Designing a nanobody against a DUF5348 domain-containing protein

The binder covers a patch of strands and loops on a DUF5348 domain-containing protein from Bacillales, where hydrophobic side chains and glycines lie among charged residues.

Target sequence: MRYAHVKELDRPLFELKDRIASVLDKVDHSYENIEYDRDNEEDVFLADEFRRIIDKLSQVENDLNYLKKPITEVGILHKNELGRYETENGTYFTSGSPIEAFIYDSWDENYRWVKSRIDHKNGDYYLYGHDDVKLGGLKVRIRG

Starting nanobody (VHH): EVQLVESGGGLVQAGGSLRLSCVASGISVETALLAWYRQPPGNERDWVATIRGDKTHYADSVKGRFTVSRDNAKNTLYLQMNSLEPEDTATYYCWDAFNNIWGQGTLVTVSS

All structures and outcomes here come from computation, not from experiment. Numbering runs sequentially along each chain rather than following an antibody scheme.

Initially, the binder's CDR loops meet target Val74, Gly75, Ile76, His78, Glu88, Phe102 and Lys139, while its framework reaches target Lys134, Gly136 and Gly137. Each round makes substitutions in the working design, the best binder so far, and is compared with it. Substitutions are carried forward only where stated.

Round 1. What does Arg52Gln/Asn100Tyr do to the starting design?

Result: The variant ranks far lower. In CDR2, Arg52 normally forms a salt bridge with target Glu88 and a hydrogen bond to the backbone of target Val74, while Asn100 in CDR3 rests against target Phe102. The variant cannot be placed reliably, so either lost charge or added bulk could be responsible.

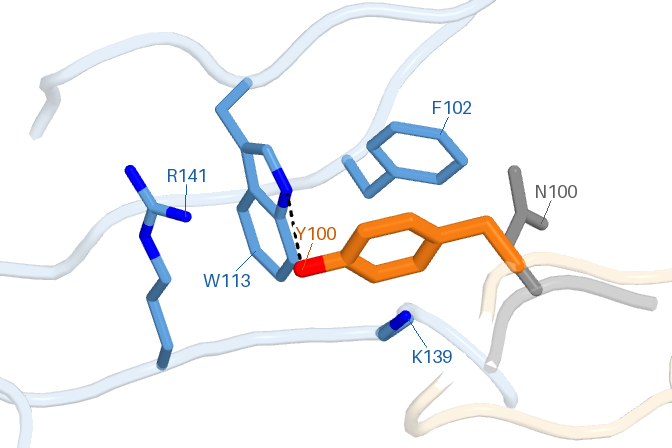
Asn100Tyr near target Phe102 and Lys139, with the old side chain gray, the new one orange and target residues blue. Only one of the repeated predictions is pictured each time, with dashes for its possible hydrogen bonds; the text counts only contacts that most of the models share.

Round 2. How does Ala35Leu/Arg52Lys fare?

Result: It brings a large predicted loss, with no dependable binding geometry. Lysine keeps the charge but lacks arginine's branched hydrogen-bonding group, and leucine enlarges a CDR1 residue that only grazes target Ile76. Their effects cannot be separated.

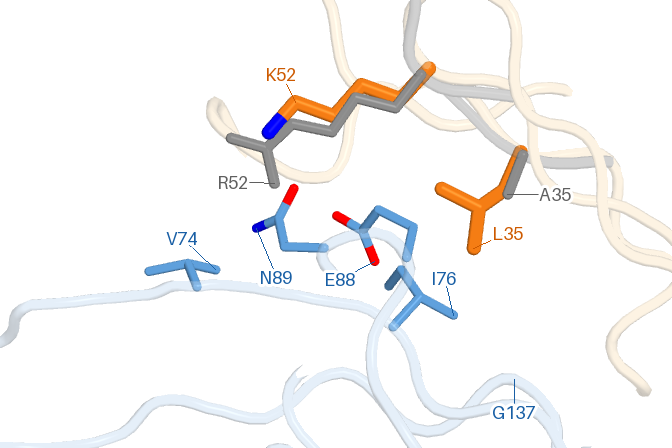
Ala35Leu/Arg52Lys with target Val74, Ile76 and Glu88.

Round 3. What follows from Lys55His/Ala97Pro?

Result: The pair is predicted to destabilize the complex greatly, leaving its arrangement uncertain. In the working design, Lys55 in CDR2 hydrogen-bonds to the backbone of target Glu88. Ala97 in CDR3 touches target Ile76 and makes a backbone hydrogen bond with target Lys139, which rigid proline, lacking an amide hydrogen, may disrupt.

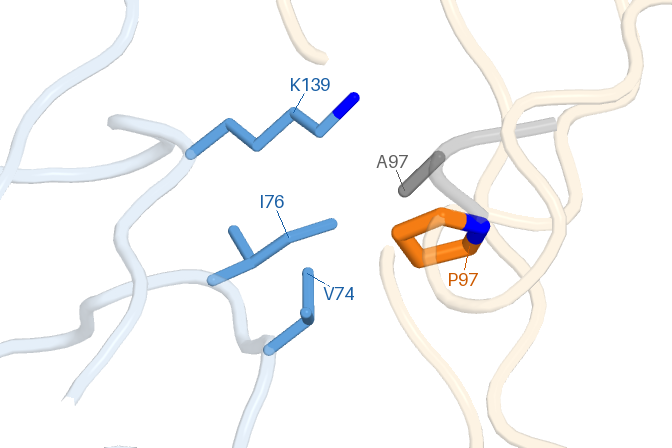
Ala97Pro beside target Val74, Ile76 and Lys139.

Round 4. Where does His57Ser/Phe98Ile rank?

Result: It ranks about level with the working design. In CDR2, serine still touches target His78 but gives up histidine's hydrogen bond to it and the packing against target Glu88. In CDR3, isoleucine takes over phenylalanine's contact with target Val74.

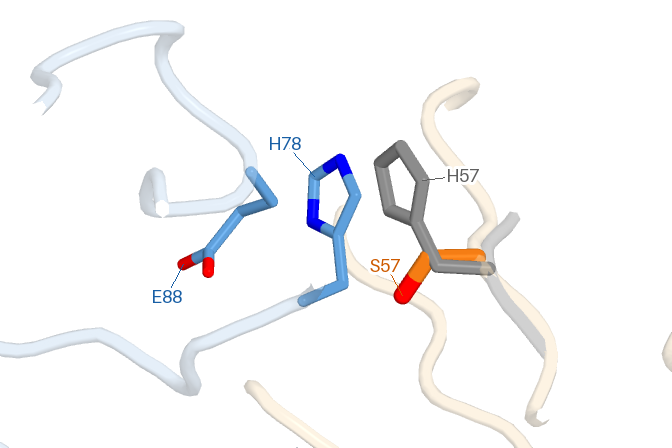
His57Ser with target His78 and Glu88.

Round 5. How does the interface respond to Leu33Gln/Ala97Pro?

Result: The modelled interface deteriorates sharply, and no trustworthy placement emerges. Leu33 in CDR1 ordinarily lies across target Gly75, Ile76 and Glu88, where polar glutamine may fit poorly. However, Ala97Pro also appears in round 3 and could account for both losses.

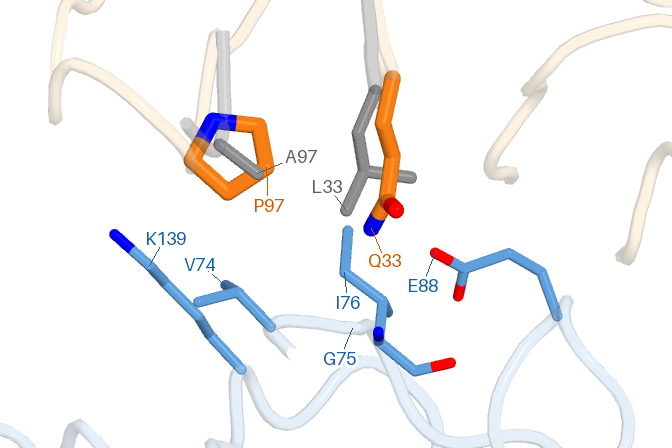
Leu33Gln/Ala97Pro overlaid on the earlier design's pose, near target Gly75, Ile76, Glu88 and Lys139.

Round 6. What is the effect of Lys55Asp/Asn100Trp?

Result: This is a much poorer predicted binder, and its contacts are unresolved. Aspartate could repel target Glu88, which the lysine hydrogen-bonds to, and tryptophan could crowd target Phe102.

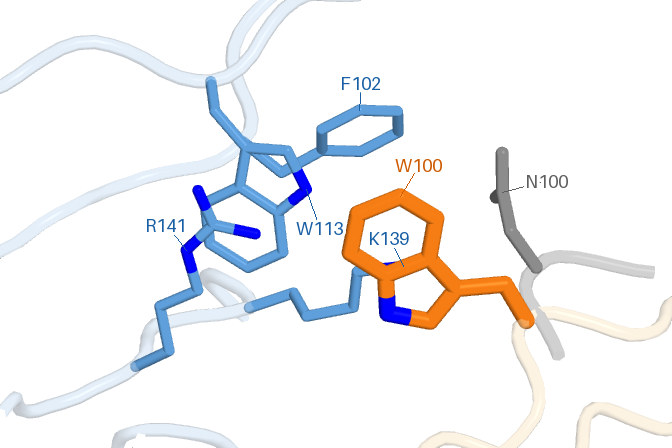
Asn100Trp near target Phe102, Trp113 and Lys139.

Round 7. Does Ala35Met/Trp95Asp change the ranking?

Result: It ranks lower. Trp95 in CDR3 packs against target Ile76 and Lys139, whereas aspartate forms a salt bridge with that lysine. Methionine makes fuller contact with target Ile76, but binder Arg52 loses its hydrogen bond to target Val74. The new contacts apparently do not repay those lost.

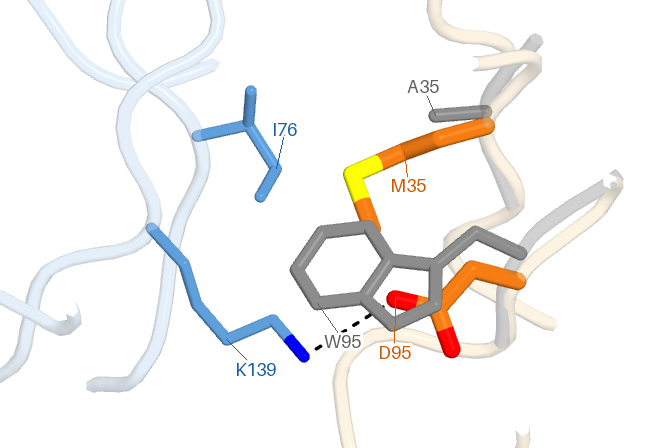
Ala35Met/Trp95Asp with target Ile76 and Lys139.

Round 8. What does Phe98Ile do alone?

Result: It gives a predicted gain and joins the working design. Both side chains lean on target Val74, so the contacts do not explain the difference, though compact isoleucine may fit more comfortably. In hindsight, His57Ser probably cancels this benefit in round 4.

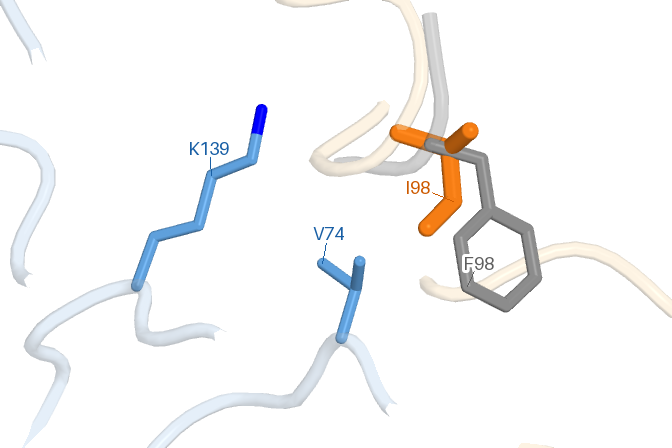
Phe98Ile beside target Val74 and Lys139.

Round 9. How does Leu33Ser compare?

Result: It ranks far lower, without a reliable position on the target. Small, polar serine presumably cannot replace leucine's packing over target Gly75, Ile76 and Glu88. Here the loss belongs to one substitution.

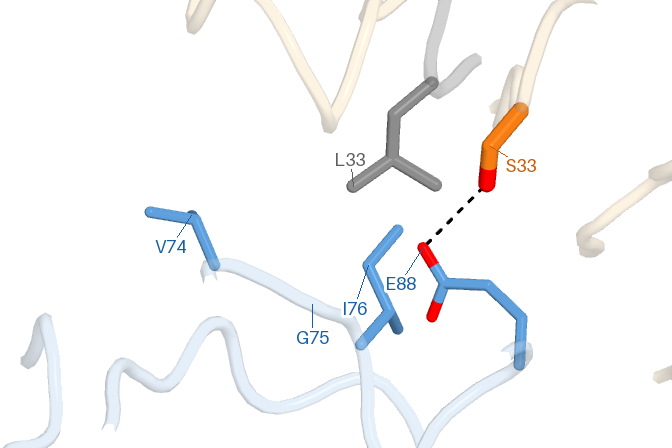
Leu33Ser with target Gly75, Ile76 and Glu88.

Round 10. What happens with Leu33Ala/Ala35Pro?

Result: A large predicted loss follows, and the binding mode is undefined. Alanine removes most of the leucine's packing surface, while proline may distort the binder's backbone near target Ile76.

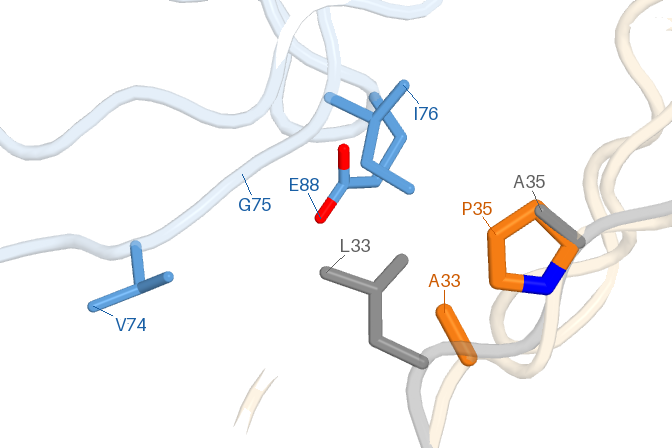
Leu33Ala/Ala35Pro overlaid on the earlier design's pose, near target Gly75, Ile76 and Glu88.

Round 11. How does Leu33Ile/Trp95Leu fare?

Result: The modelled interface deteriorates. Isoleucine only brushes target Val74, Gly75 and Glu88, and leucine scarcely reaches target Ile76. Binder Arg52 loses its salt bridge and hydrogen bond, and binder His57 its packing against target Glu88. Contacts gained elsewhere, including a hydrogen bond from binder Asn100 to target Lys139, do not compensate. Shape seems to matter as well as hydrophobicity.

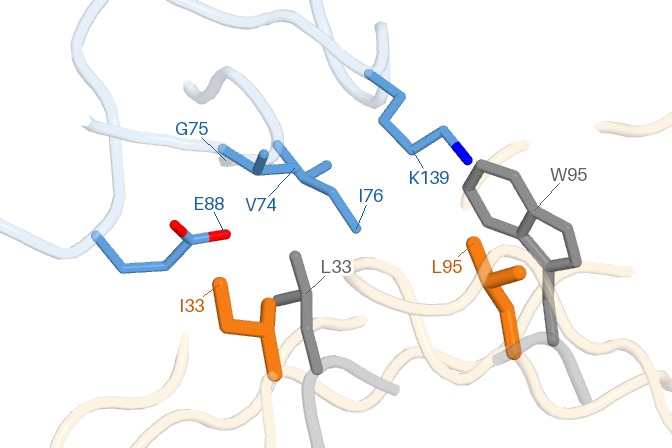
Leu33Ile/Trp95Leu among target Val74, Ile76, Glu88 and Lys139.

Round 12. What does Thr50Ile/Trp95Tyr do?

Result: The pair is predicted to stabilize the complex, and both substitutions are kept. In CDR2, isoleucine offers target Ile76 a more hydrophobic partner than threonine. Tyrosine gives up tryptophan's contact with that residue, but still packs against target Lys139 and adds a hydrogen bond to it. Either change could supply the gain.

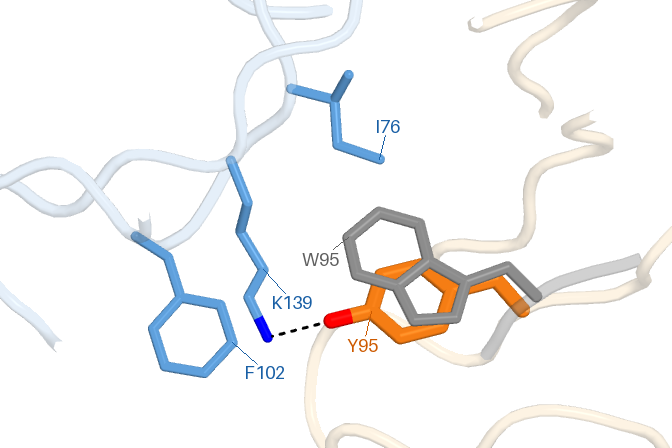
Trp95Tyr with target Ile76, Phe102 and Lys139.

Round 13. Where does Leu33Ala/His57Gln rank?

Result: It ranks far lower and yields no credible model of the complex. Shortening Leu33 is again a likely cause, although replacing His57 also puts contacts with target His78 and Glu88 at risk.

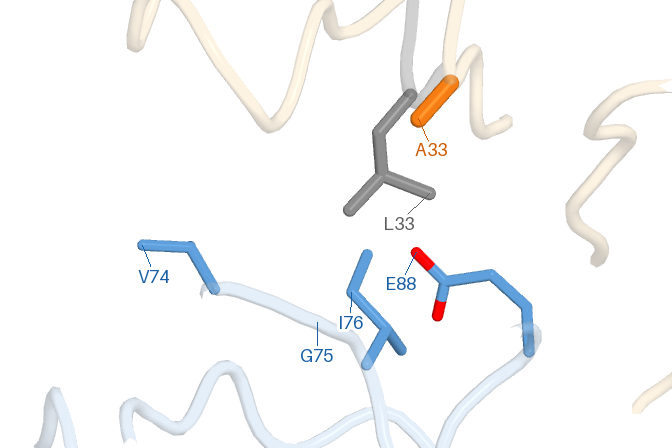
Leu33Ala beside target Gly75, Ile76 and Glu88.

Round 14. What follows from Arg52Tyr/His57Tyr?

Result: The ranking is essentially unchanged. Binder Tyr52 lies against target Glu88 without arginine's salt bridge or its hydrogen bond to target Val74. Binder Tyr57 keeps histidine's packing but loses the hydrogen bond to target His78. Possible compensation comes from binder Asp46, which gains packing against target Lys134, and binder Lys55, which regains its backbone bond with target Glu88.

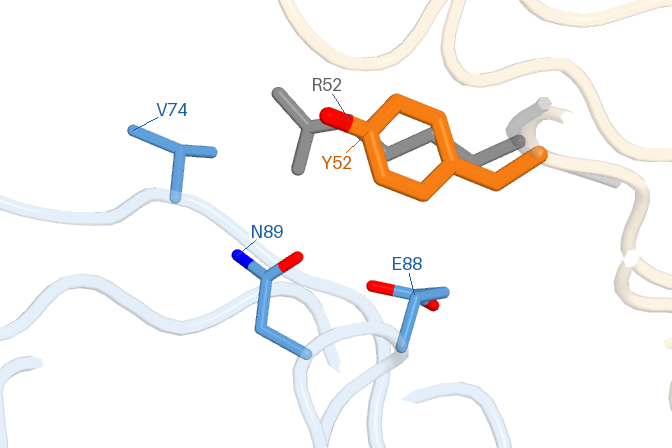
Arg52Tyr near target Val74, Glu88 and Asn89.

Round 15. How does His57Tyr/Asn100Tyr compare?

Result: The variant is a far poorer predicted binder, with no settled orientation. Since His57Tyr is tolerated in round 14, suspicion falls on Asn100Tyr, next to target Phe102. Aromatic residues at this position also accompany the losses in rounds 1 and 6.

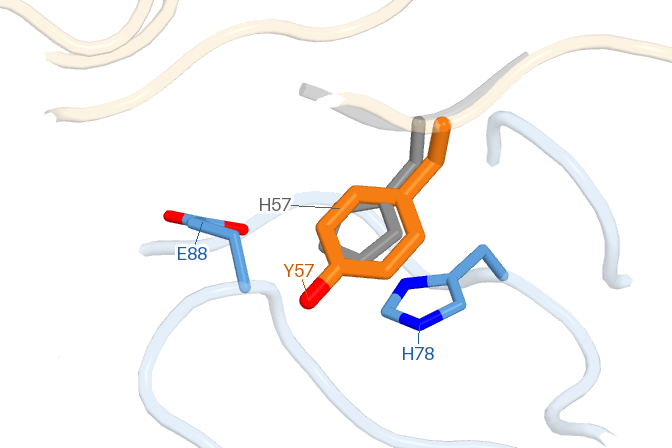
His57Tyr with target His78 and Glu88.

Round 16. What is the effect of Leu33Tyr/Tyr95Trp?

Result: The predicted loss is large, and the new contacts cannot be established. Restoring tryptophan removes the tyrosine that hydrogen-bonds to target Lys139, but earlier working designs accommodate it. The likelier problem is a bulky ring at binder position 33, over target Gly75.

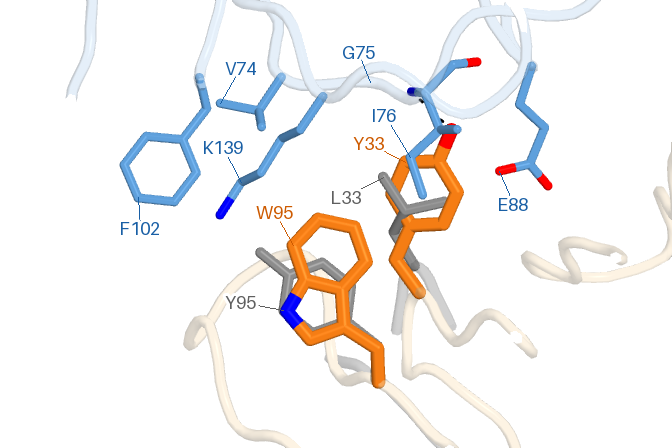
Leu33Tyr/Tyr95Trp among target Gly75, Ile76, Glu88 and Lys139.

Round 17. How does the interface respond to Ile50Val/Thr56Leu?

Result: The modelled interface improves, and both substitutions enter the working design. Valine keeps the contact with target Ile76 and adds one with target Glu88, against which binder Lys55 now also packs. Binder Leu33 loses touch with target Ile76. Neither residue at CDR2 position 56 contacts the target consistently, but an indirect contribution remains possible.

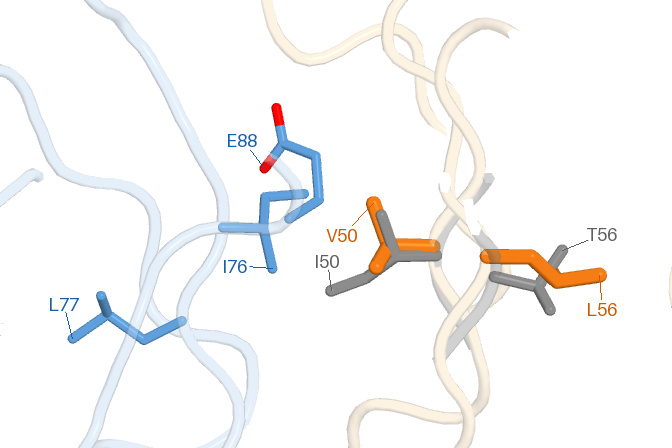
Ile50Val/Thr56Leu with target Ile76, Leu77 and Glu88.

Round 18. What happens with Lys55His/His57Tyr?

Result: There is no clear predicted gain or loss. Histidine rests against target Glu88 as lysine does. Tyrosine preserves packing with target His78 and Glu88 while dropping the hydrogen bonds to both, suggesting that a ring's coverage may suffice here.

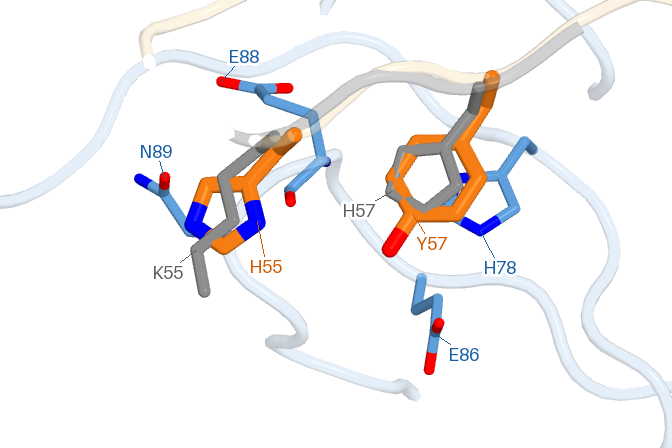
Lys55His/His57Tyr near target His78, Glu88 and Asn89.

The best design comes from round 17. It carries Thr50Val/Thr56Leu/Trp95Tyr/Phe98Ile, ranks far higher than the start and has a confidently modelled interface.

Final sequence: EVQLVESGGGLVQAGGSLRLSCVASGISVETALLAWYRQPPGNERDWVAVIRGDKLHYADSVKGRFTVSRDNAKNTLYLQMNSLEPEDTATYYCYDAINNIWGQGTLVTVSS

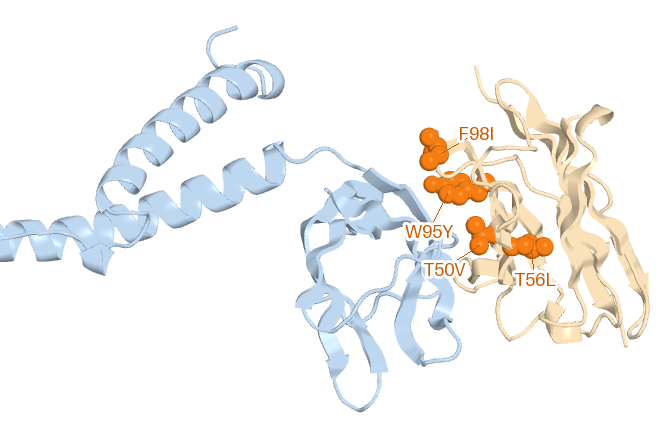
The final complex, with the target pale blue, the binder pale orange and side chains that differ from the start as orange spheres.

The predictions favor closely fitted aliphatic side chains over the target strand from Val74 to Ile76: leucine at binder position 33, valine at 50, alanine at 97 and isoleucine at 98. Single substitutions support the choices at 33 and 98. Tyrosine at binder position 95 appears to suit target Lys139, though its benefit, like that of Val50 or Leu56, is never isolated.

Around target His78 and Glu88, the models favor substantial side chains such as binder Arg52 and His57, with a pair of tyrosines doing about as well. The binder's framework completes the interface: Tyr37 hydrogen-bonds to the backbone of target Gly137, Asp46 pairs with target Lys134, and Trp47 covers target Ile76, His78, Gly136 and Gly137.

The predictions argue most directly against replacing binder Leu33. On evidence from paired substitutions, they also disfavor proline at 97, large aromatics at 100, aspartate or leucine at 95, glutamine or lysine at 52, aspartate at 55, and bulkier residues or proline at 35.